The binder covered a largely hydrophobic surface on a DUF4157 domain-containing protein from Weeksella. Leucine, isoleucine and aromatic side chains made up most of this patch, with lysines and arginines along its edge.

Target sequence: MWTIVSKYFLNKNVVAMAIFPFIIVREAKTKNNLRTMNHETIHLVQQVELLWFIFFVWYLAEFTIRLCITRNASEAYRTISFEREAYENDDNLDYLKTRKFFSFIKYL

Starting design, a 75-residue minibinder: NPPPGTLSGKLKRFIEKYLKPRLKIMLRGMIEYINEVLAEQEAEPGPPSPRAIRRKHILIPLRRIFREILAELNA

Backbone model:
């Protein structure tokens, strides 16, 4: 996995994002935030197990459904299964050592 | 059948040789994990929690969809 520092690939409210094999961070100091980097690494694993393209299609479809239900973009984002998995486990730096394939399914 | 060497023929061979087998593995893996999650919930003592009920309502139709897609890929 490779980390790229760039504010130009990120929306102004986004501090980091994962696009396999890269983690893109807004500022270089973000690389030292272990919780944030673990969070994005969980997304890299989700992308690999869903063959990269299927992850992004599923992510967008789920976001759209939840946006329609909640009518709140922040809540829609926070309730996406991929994001629920990452947020609930990003403080456990050993999580990926024991993660079962397709664990995001538990968070639907 | 598209003739060999055409773009359509190249795409068909790529789908059959590389993409389709990986999709089958992915679908089987997801179906198997759904079965595990549902089995764990069934084994829990007492009445199911609201979270378990919601999860079951999502996972059962999702598993059916995955099985239908897998059947189409195997046809």
């Amino acid at each position: 996995m490779w980390t790229i520092v760039s504010k130009y690939f990120l929306n102004k409210n986004v501090v980091a994002m994962a696009i396999f094999p890269f983690i893109i961070v807004r500022e270089a100091k973000t690389k030292n935030n272990l919780r944030t980097m673990n969070h994005e690494t969980i997304h890299l694993v989700q992308q690999v197990e869903l063959l990269w393209f299927i992850f992004f299609v599923w992510y967008l479809a789920e976001f759209t459904i939840r946006l329609c239900i909640t009518r709140n973009a922040s809540e829609a984002y926070r309730t996406i299964s991929f994001e629920r998995e990452a947020y609930e486990n990003d403080d456990n730096l050993d999580y990926l050592k024991t993660r079962k394939f397709f664990s995001f399914i538990k968070y639907l | 059948n598209p003739p060999p060497g055409t773009l359509s023929g190249k795409l068909k061979r790529f789908i059959e040789k590389y993409l389709k087998p990986r999709l089958k593995i992915m679908l089987r893996g997801m179906i198997e994990y759904i079965n595990e999650v549902l089995a764990e919930q069934e084994a829990e003592p007492g009445p199911p929690s609201p979270r378990a009920i919601r999860r079951k309502h999502i996972l059962i139709p999702l598993r059916r969809i995955f099985r239908e897609i897998l059947a189409e890929l195997n046809a």

The binder's first helix lay across target Leu50, Leu51, Ile54, Trp58 and the stretch from Lys100 to Lys106. Its second helix reached target Trp58, Ile105, Lys106 and Leu108. All structures and effects came from computation, with nothing measured by experiment. Each mutant was built on the incumbent, the best design up to that point.

## M26G and F66W

Introducing M26G and F66W was predicted to weaken binding sharply, and no reliable complex emerged. Binder Met26 had rested against target Leu50, Leu51, Ile54 and Phe102, and binder Phe66 against target Trp58. Glycine probably emptied a greasy pocket and loosened the first helix, though the bulkier tryptophan could also have contributed.

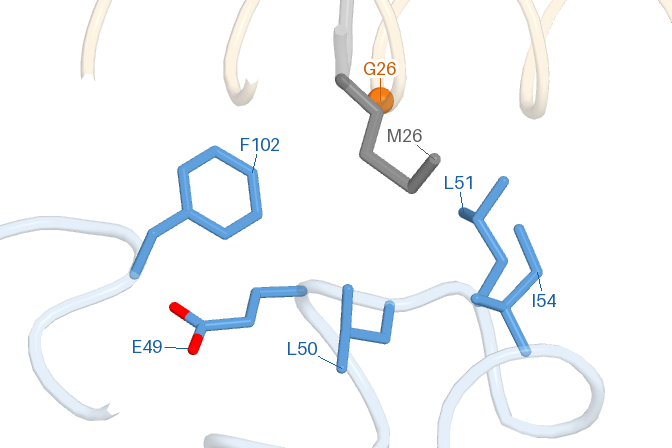
M26G near target Leu50, Leu51, Ile54 and Phe102, with the old side chain gray, the new one orange and target residues blue. Here and below, any dashes link polar atoms that lie close in one sampled model; the discussion ignores those that don't recur across predictions.

## M30L and R54E

M30L with R54E was favorable for predicted binding, and this mutant became the incumbent. Binder Leu30 kept methionine's contacts with target Phe102 and Ile105 but lost Trp58. Position 54 had no lasting contact before or after. Binder Arg51 gained hydrogen bonds to the backbone of target Tyr107 and Leu108, and Arg55 settled against target Lys106, while binder Ile58 left Leu108. Neither mutation could be credited alone.

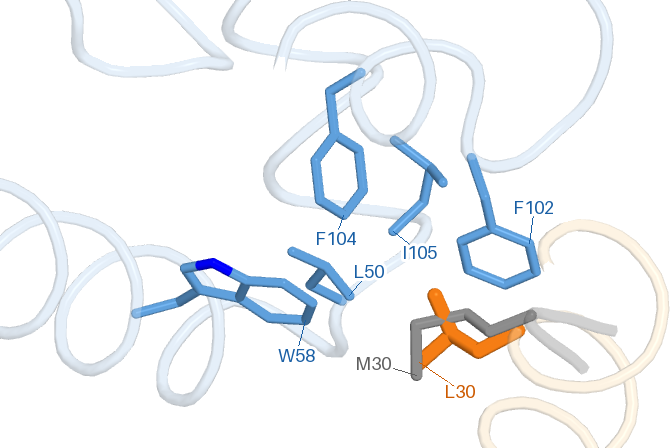
M30L near target Trp58, Phe102 and Ile105.

## G46E and R51E

As for G46E and R51E, the binder ended up binding far worse in the model, with no trustworthy pose. Binder Gly46 sat in a loop without persistent target contact. Arg51 had lain against target Arg84 despite their like charges. Glutamate might seem a better neighbor, but it cannot donate arginine's hydrogen bonds to the backbone of target Tyr107 and Leu108, which possibly mattered more.

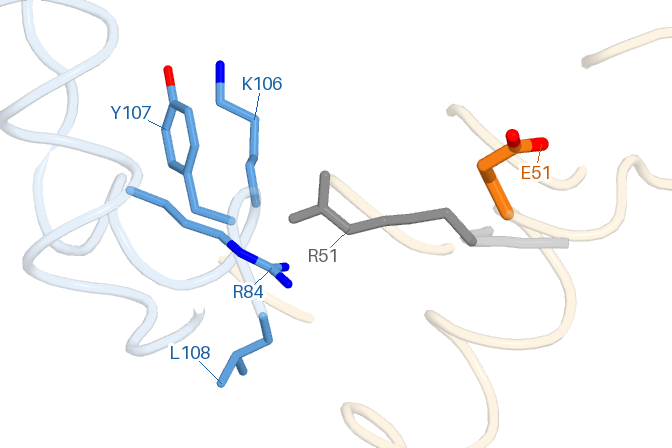
R51E, overlaid on the earlier pose, near target Arg84, Tyr107 and Leu108.

## L23W and G29A

The L23W/G29A mutant was expected to bind far less avidly than the incumbent and could not be placed with confidence. In the first helix, Leu23 had touched target Leu51, and Gly29 had only grazed target Phe102. Tryptophan may have been too large for the space beside Leu51.

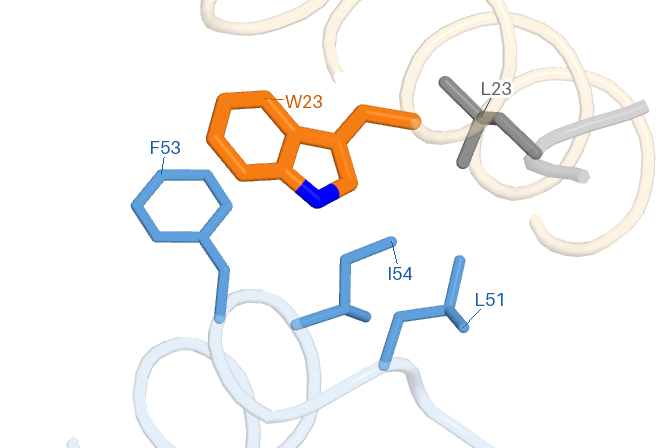
L23W near target Leu51, Phe53 and Ile54.

## L7M and E72K

Introducing L7M and E72K left predicted binding about the same, so the incumbent stayed. Neither binder position engaged the target consistently, before or after. Binder Leu30 picked up a contact with target Phe104, to no evident benefit.

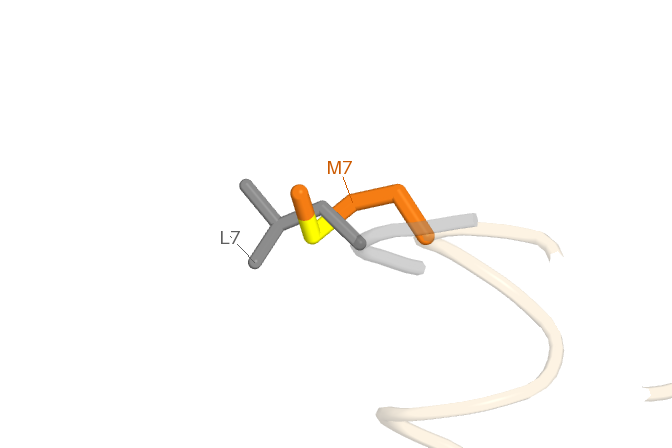
L7M, with no target residue near enough to be drawn.

## I34R and E36R

I34R with E36R was strongly unfavorable for predicted binding and yielded no dependable complex. Binder Ile34 had leaned on target Ile105, and Glu36 had formed a salt bridge with target Lys100. The arginines presumably put charge against a nonpolar partner and turned an attraction into a repulsion.

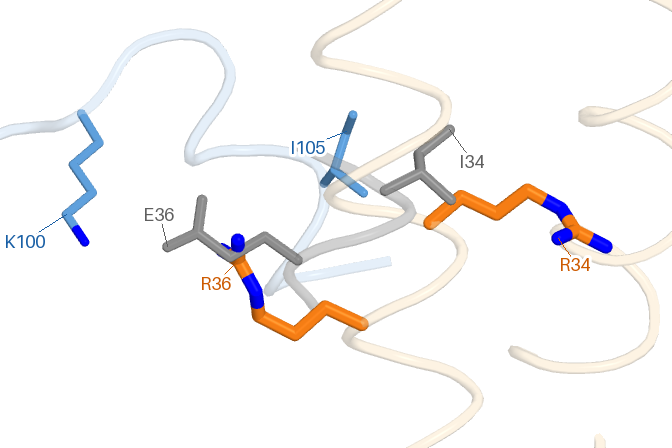
I34R and E36R near target Lys100 and Ile105.

## M26H and R55L

As for M26H and R55L, the binder ended up with much worse computed binding and an uncertain pose. Histidine is more polar and rigid than Met26, a likely mismatch for the pocket around target Leu50 and Phe102. Leucine could not reproduce the hydrogen bond from binder Arg55 to the backbone of target Lys106.

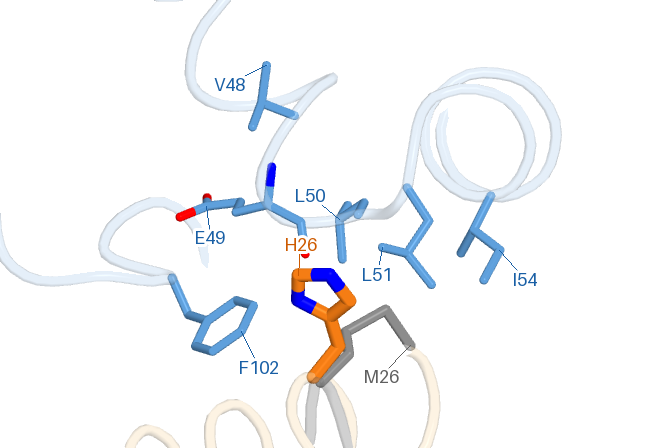
M26H, overlaid on the earlier pose, near target Leu50, Leu51, Ile54 and Phe102.

## L30A and R55D

The L30A/R55D mutant was predicted to bind much less avidly than the incumbent, and its placement was unreliable. Alanine was probably too short to cover target Phe102 and Ile105 as Leu30 had. Aspartate lacked the reach and hydrogen-bond donors that binder Arg55 had offered the backbone of target Lys106.

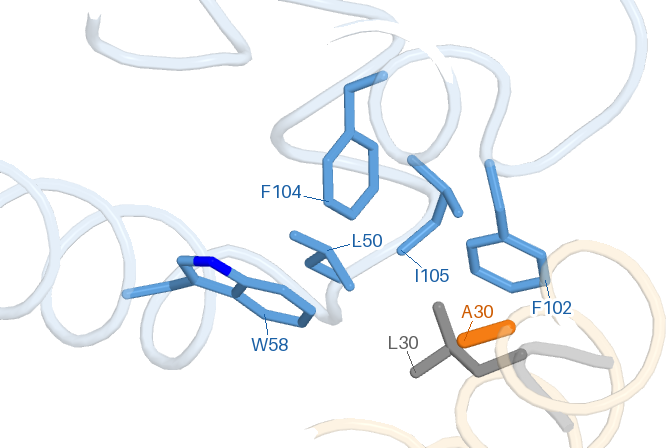
L30A, overlaid on the earlier pose, near target Trp58, Phe102 and Ile105.

## M26Q and E36D

Introducing M26Q and E36D greatly weakened modelled binding and left no convincing pose. Glutamine is close to methionine in size, but its amide seemed ill suited to the target's Leu50, Leu51 and Ile54. Aspartate kept the charge of binder Glu36 but may have fallen short of target Lys100.

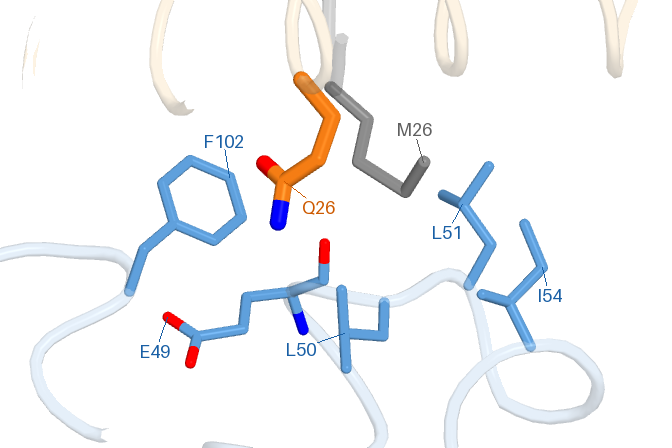
M26Q, overlaid on the earlier pose, near target Leu50, Leu51, Ile54 and Phe102.

## L30A and Y33E

L30A with Y33E was highly unfavorable for computed binding, and the binder found no settled position. Binder Tyr33 had spread over target Lys100, Phe102, Ser103, Ile105 and Lys106. Shrinking it along with Leu30 probably stripped much of the cover from Phe102 and Ile105, which any attraction between glutamate and the lysines failed to offset.

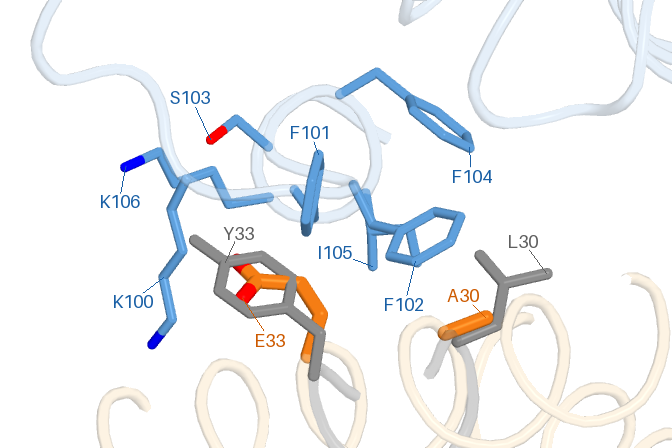
Y33E and L30A near target Lys100, Phe102, Ile105 and Lys106.

## L23V and M26R

As for L23V and M26R, the binder ended up binding worse in the prediction, though it kept a pose. The shorter Val23 only brushed target Leu51. Binder Arg26 still met target Leu51 and Phe102, probably through its long hydrocarbon stem, and hydrogen-bonded to the backbone of target Glu49, but it lost Leu50 and Ile54. Binder Arg22 also left Leu51, and Arg51 lost its bond to target Leu108. The new polar contact apparently did not repay these losses.

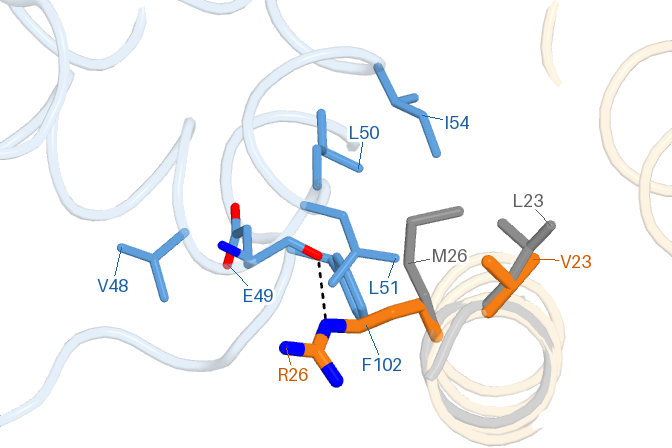
M26R and L23V near target Glu49, Leu50, Leu51, Ile54 and Phe102.

## L19V and R55Y

The L19V/R55Y mutant was expected to bind far less avidly than the incumbent and gave no credible complex. Binder Leu19 had no stable target contact, so suspicion fell on the loss of Arg55 and its bond to the backbone of target Lys106. Valine, a poorer helix former, could also have unsettled the binder.

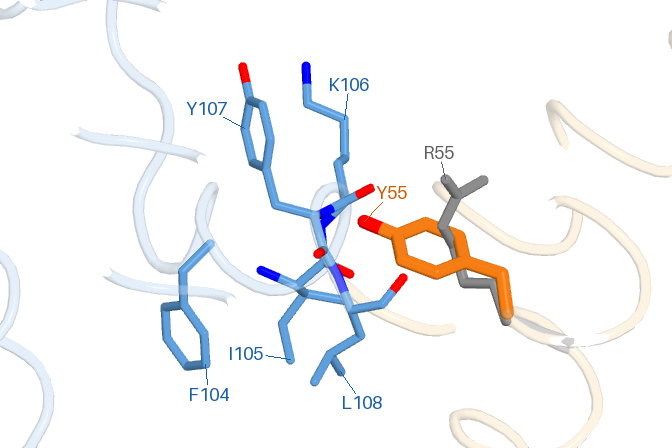
R55Y, overlaid on the earlier pose, near target Ile105, Lys106 and Leu108.

## L30H and V37P

Introducing L30H and V37P weakened predicted binding severely, leaving the pose in doubt. Histidine put a polar ring where binder Leu30 had met target Phe102 and Ile105. Proline replaced Val37, which had touched target Lys106, and may have distorted the first helix.

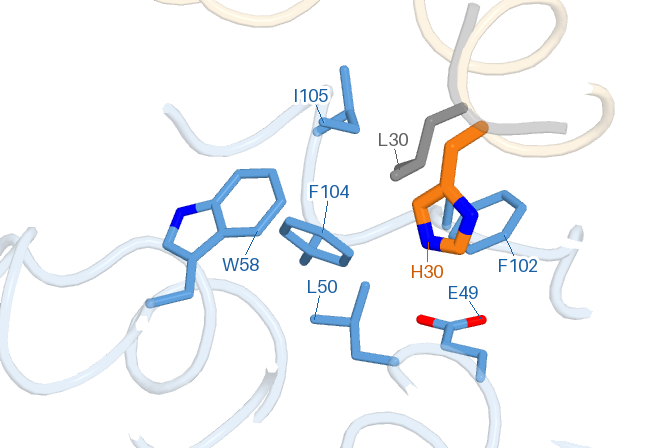
L30H, overlaid on the earlier pose, near target Trp58, Phe102 and Ile105.

## M26A and Y33F

M26A with Y33F was very unfavorable for modelled binding, and no secure pose was found. Phenylalanine kept the ring that binder Tyr33 had laid over target Phe102 and Ile105, dropping only the hydroxyl. Alanine removed most of Met26 from the pocket by target Leu50 and Ile54, making it the likelier cause.

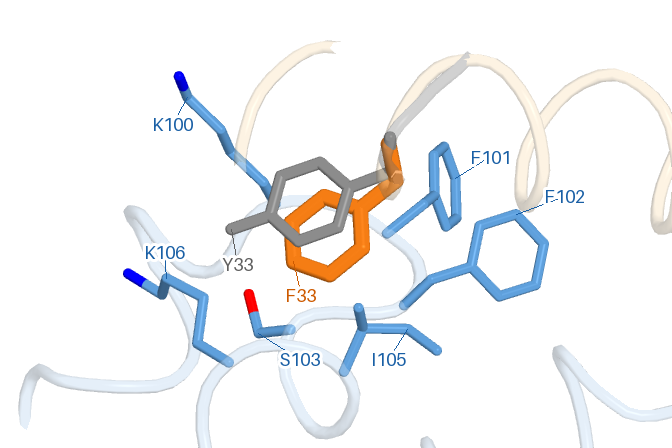
Y33F, overlaid on the earlier pose, near target Lys100, Phe102, Ile105 and Lys106.

## G29K and Y33R

As for G29K and Y33R, the binder ended up with far better predicted binding, and this mutant became the incumbent. Where glycine had skimmed target Phe102, Lys29 lay against both Phe101 and Phe102. Binder Arg33 gave up tyrosine's contacts with target Ser103 and Lys106 but kept Phe102, Ile105 and the like-charged Lys100, and added a hydrogen bond to the backbone of Phe101. Binder Leu30 also reached target Trp58, and Arg55 reached target Leu108. Both new side chains plausibly supplied nonpolar stems while keeping their charges exposed, though their contributions were not separated.

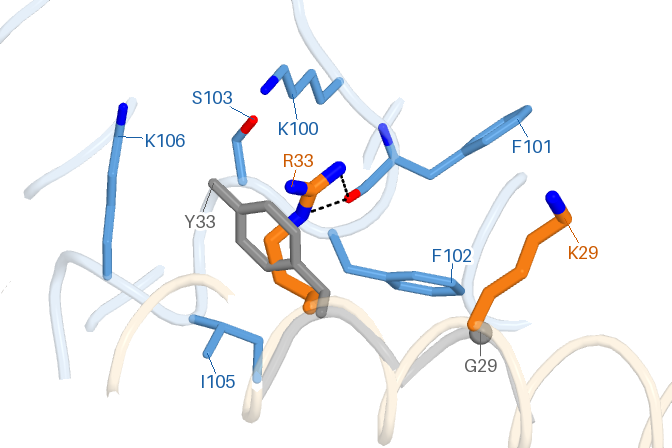
Y33R and G29K near target Lys100, Phe101, Phe102 and Ile105.

## L30N and E54R

The L30N/E54R mutant was predicted to bind much less avidly than the incumbent. Polar Asn30 held only target Phe102, losing Trp58 and Ile105. Binder Glu54 had by then formed a salt bridge with target Arg66, and Arg54 made no lasting contact in its place. Binder Lys29 also slipped off target Phe101. Both lost packing and the broken charge pair probably contributed.

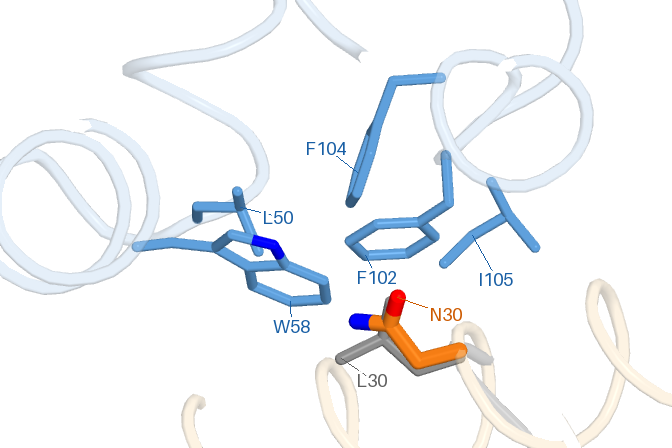
L30N near target Trp58, Phe102 and Ile105.

## What the target wanted

The best design carried G29K, M30L, Y33R and R54E. It had a confidently modelled interface and far better predicted binding than the starting design.

Final design: NPPPGTLSGKLKRFIEKYLKPRLKIMLRKLIERINEVLAEQEAEPGPPSPRAIERKHILIPLRRIFREILAELNA

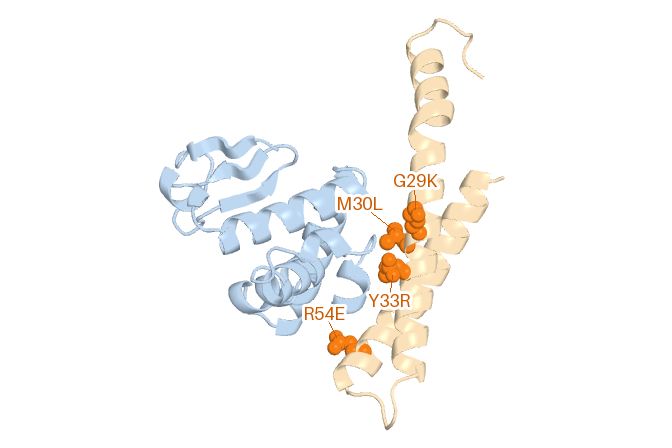
The final complex, with the target pale blue, the binder pale orange and side chains that differ from the start as orange spheres.

Because mutations came in pairs, preferences at single positions remained inferences. The predictions favored a nonpolar core on the binder's first helix: Leu23 and Met26 at the target's Leu50/Leu51/Ile54 patch, Leu30 among target Trp58, Phe102 and Ile105, and Ile34 against Ile105. On the second helix, Leu59 covered target Ile105, while Leu62 and Phe66 covered Trp58.

At the rim, they favored long charged side chains: binder Lys29 and Arg33 at target Phe101 and Phe102, Arg51 and Arg55 bonded to the backbone of target Tyr107 and Lys106, and Glu54 opposite target Arg66. They argued against small or polar residues at binder positions 26 and 30, against replacing Arg51 or Arg55, and against choosing acidic residues merely because a target lysine or arginine lay nearby.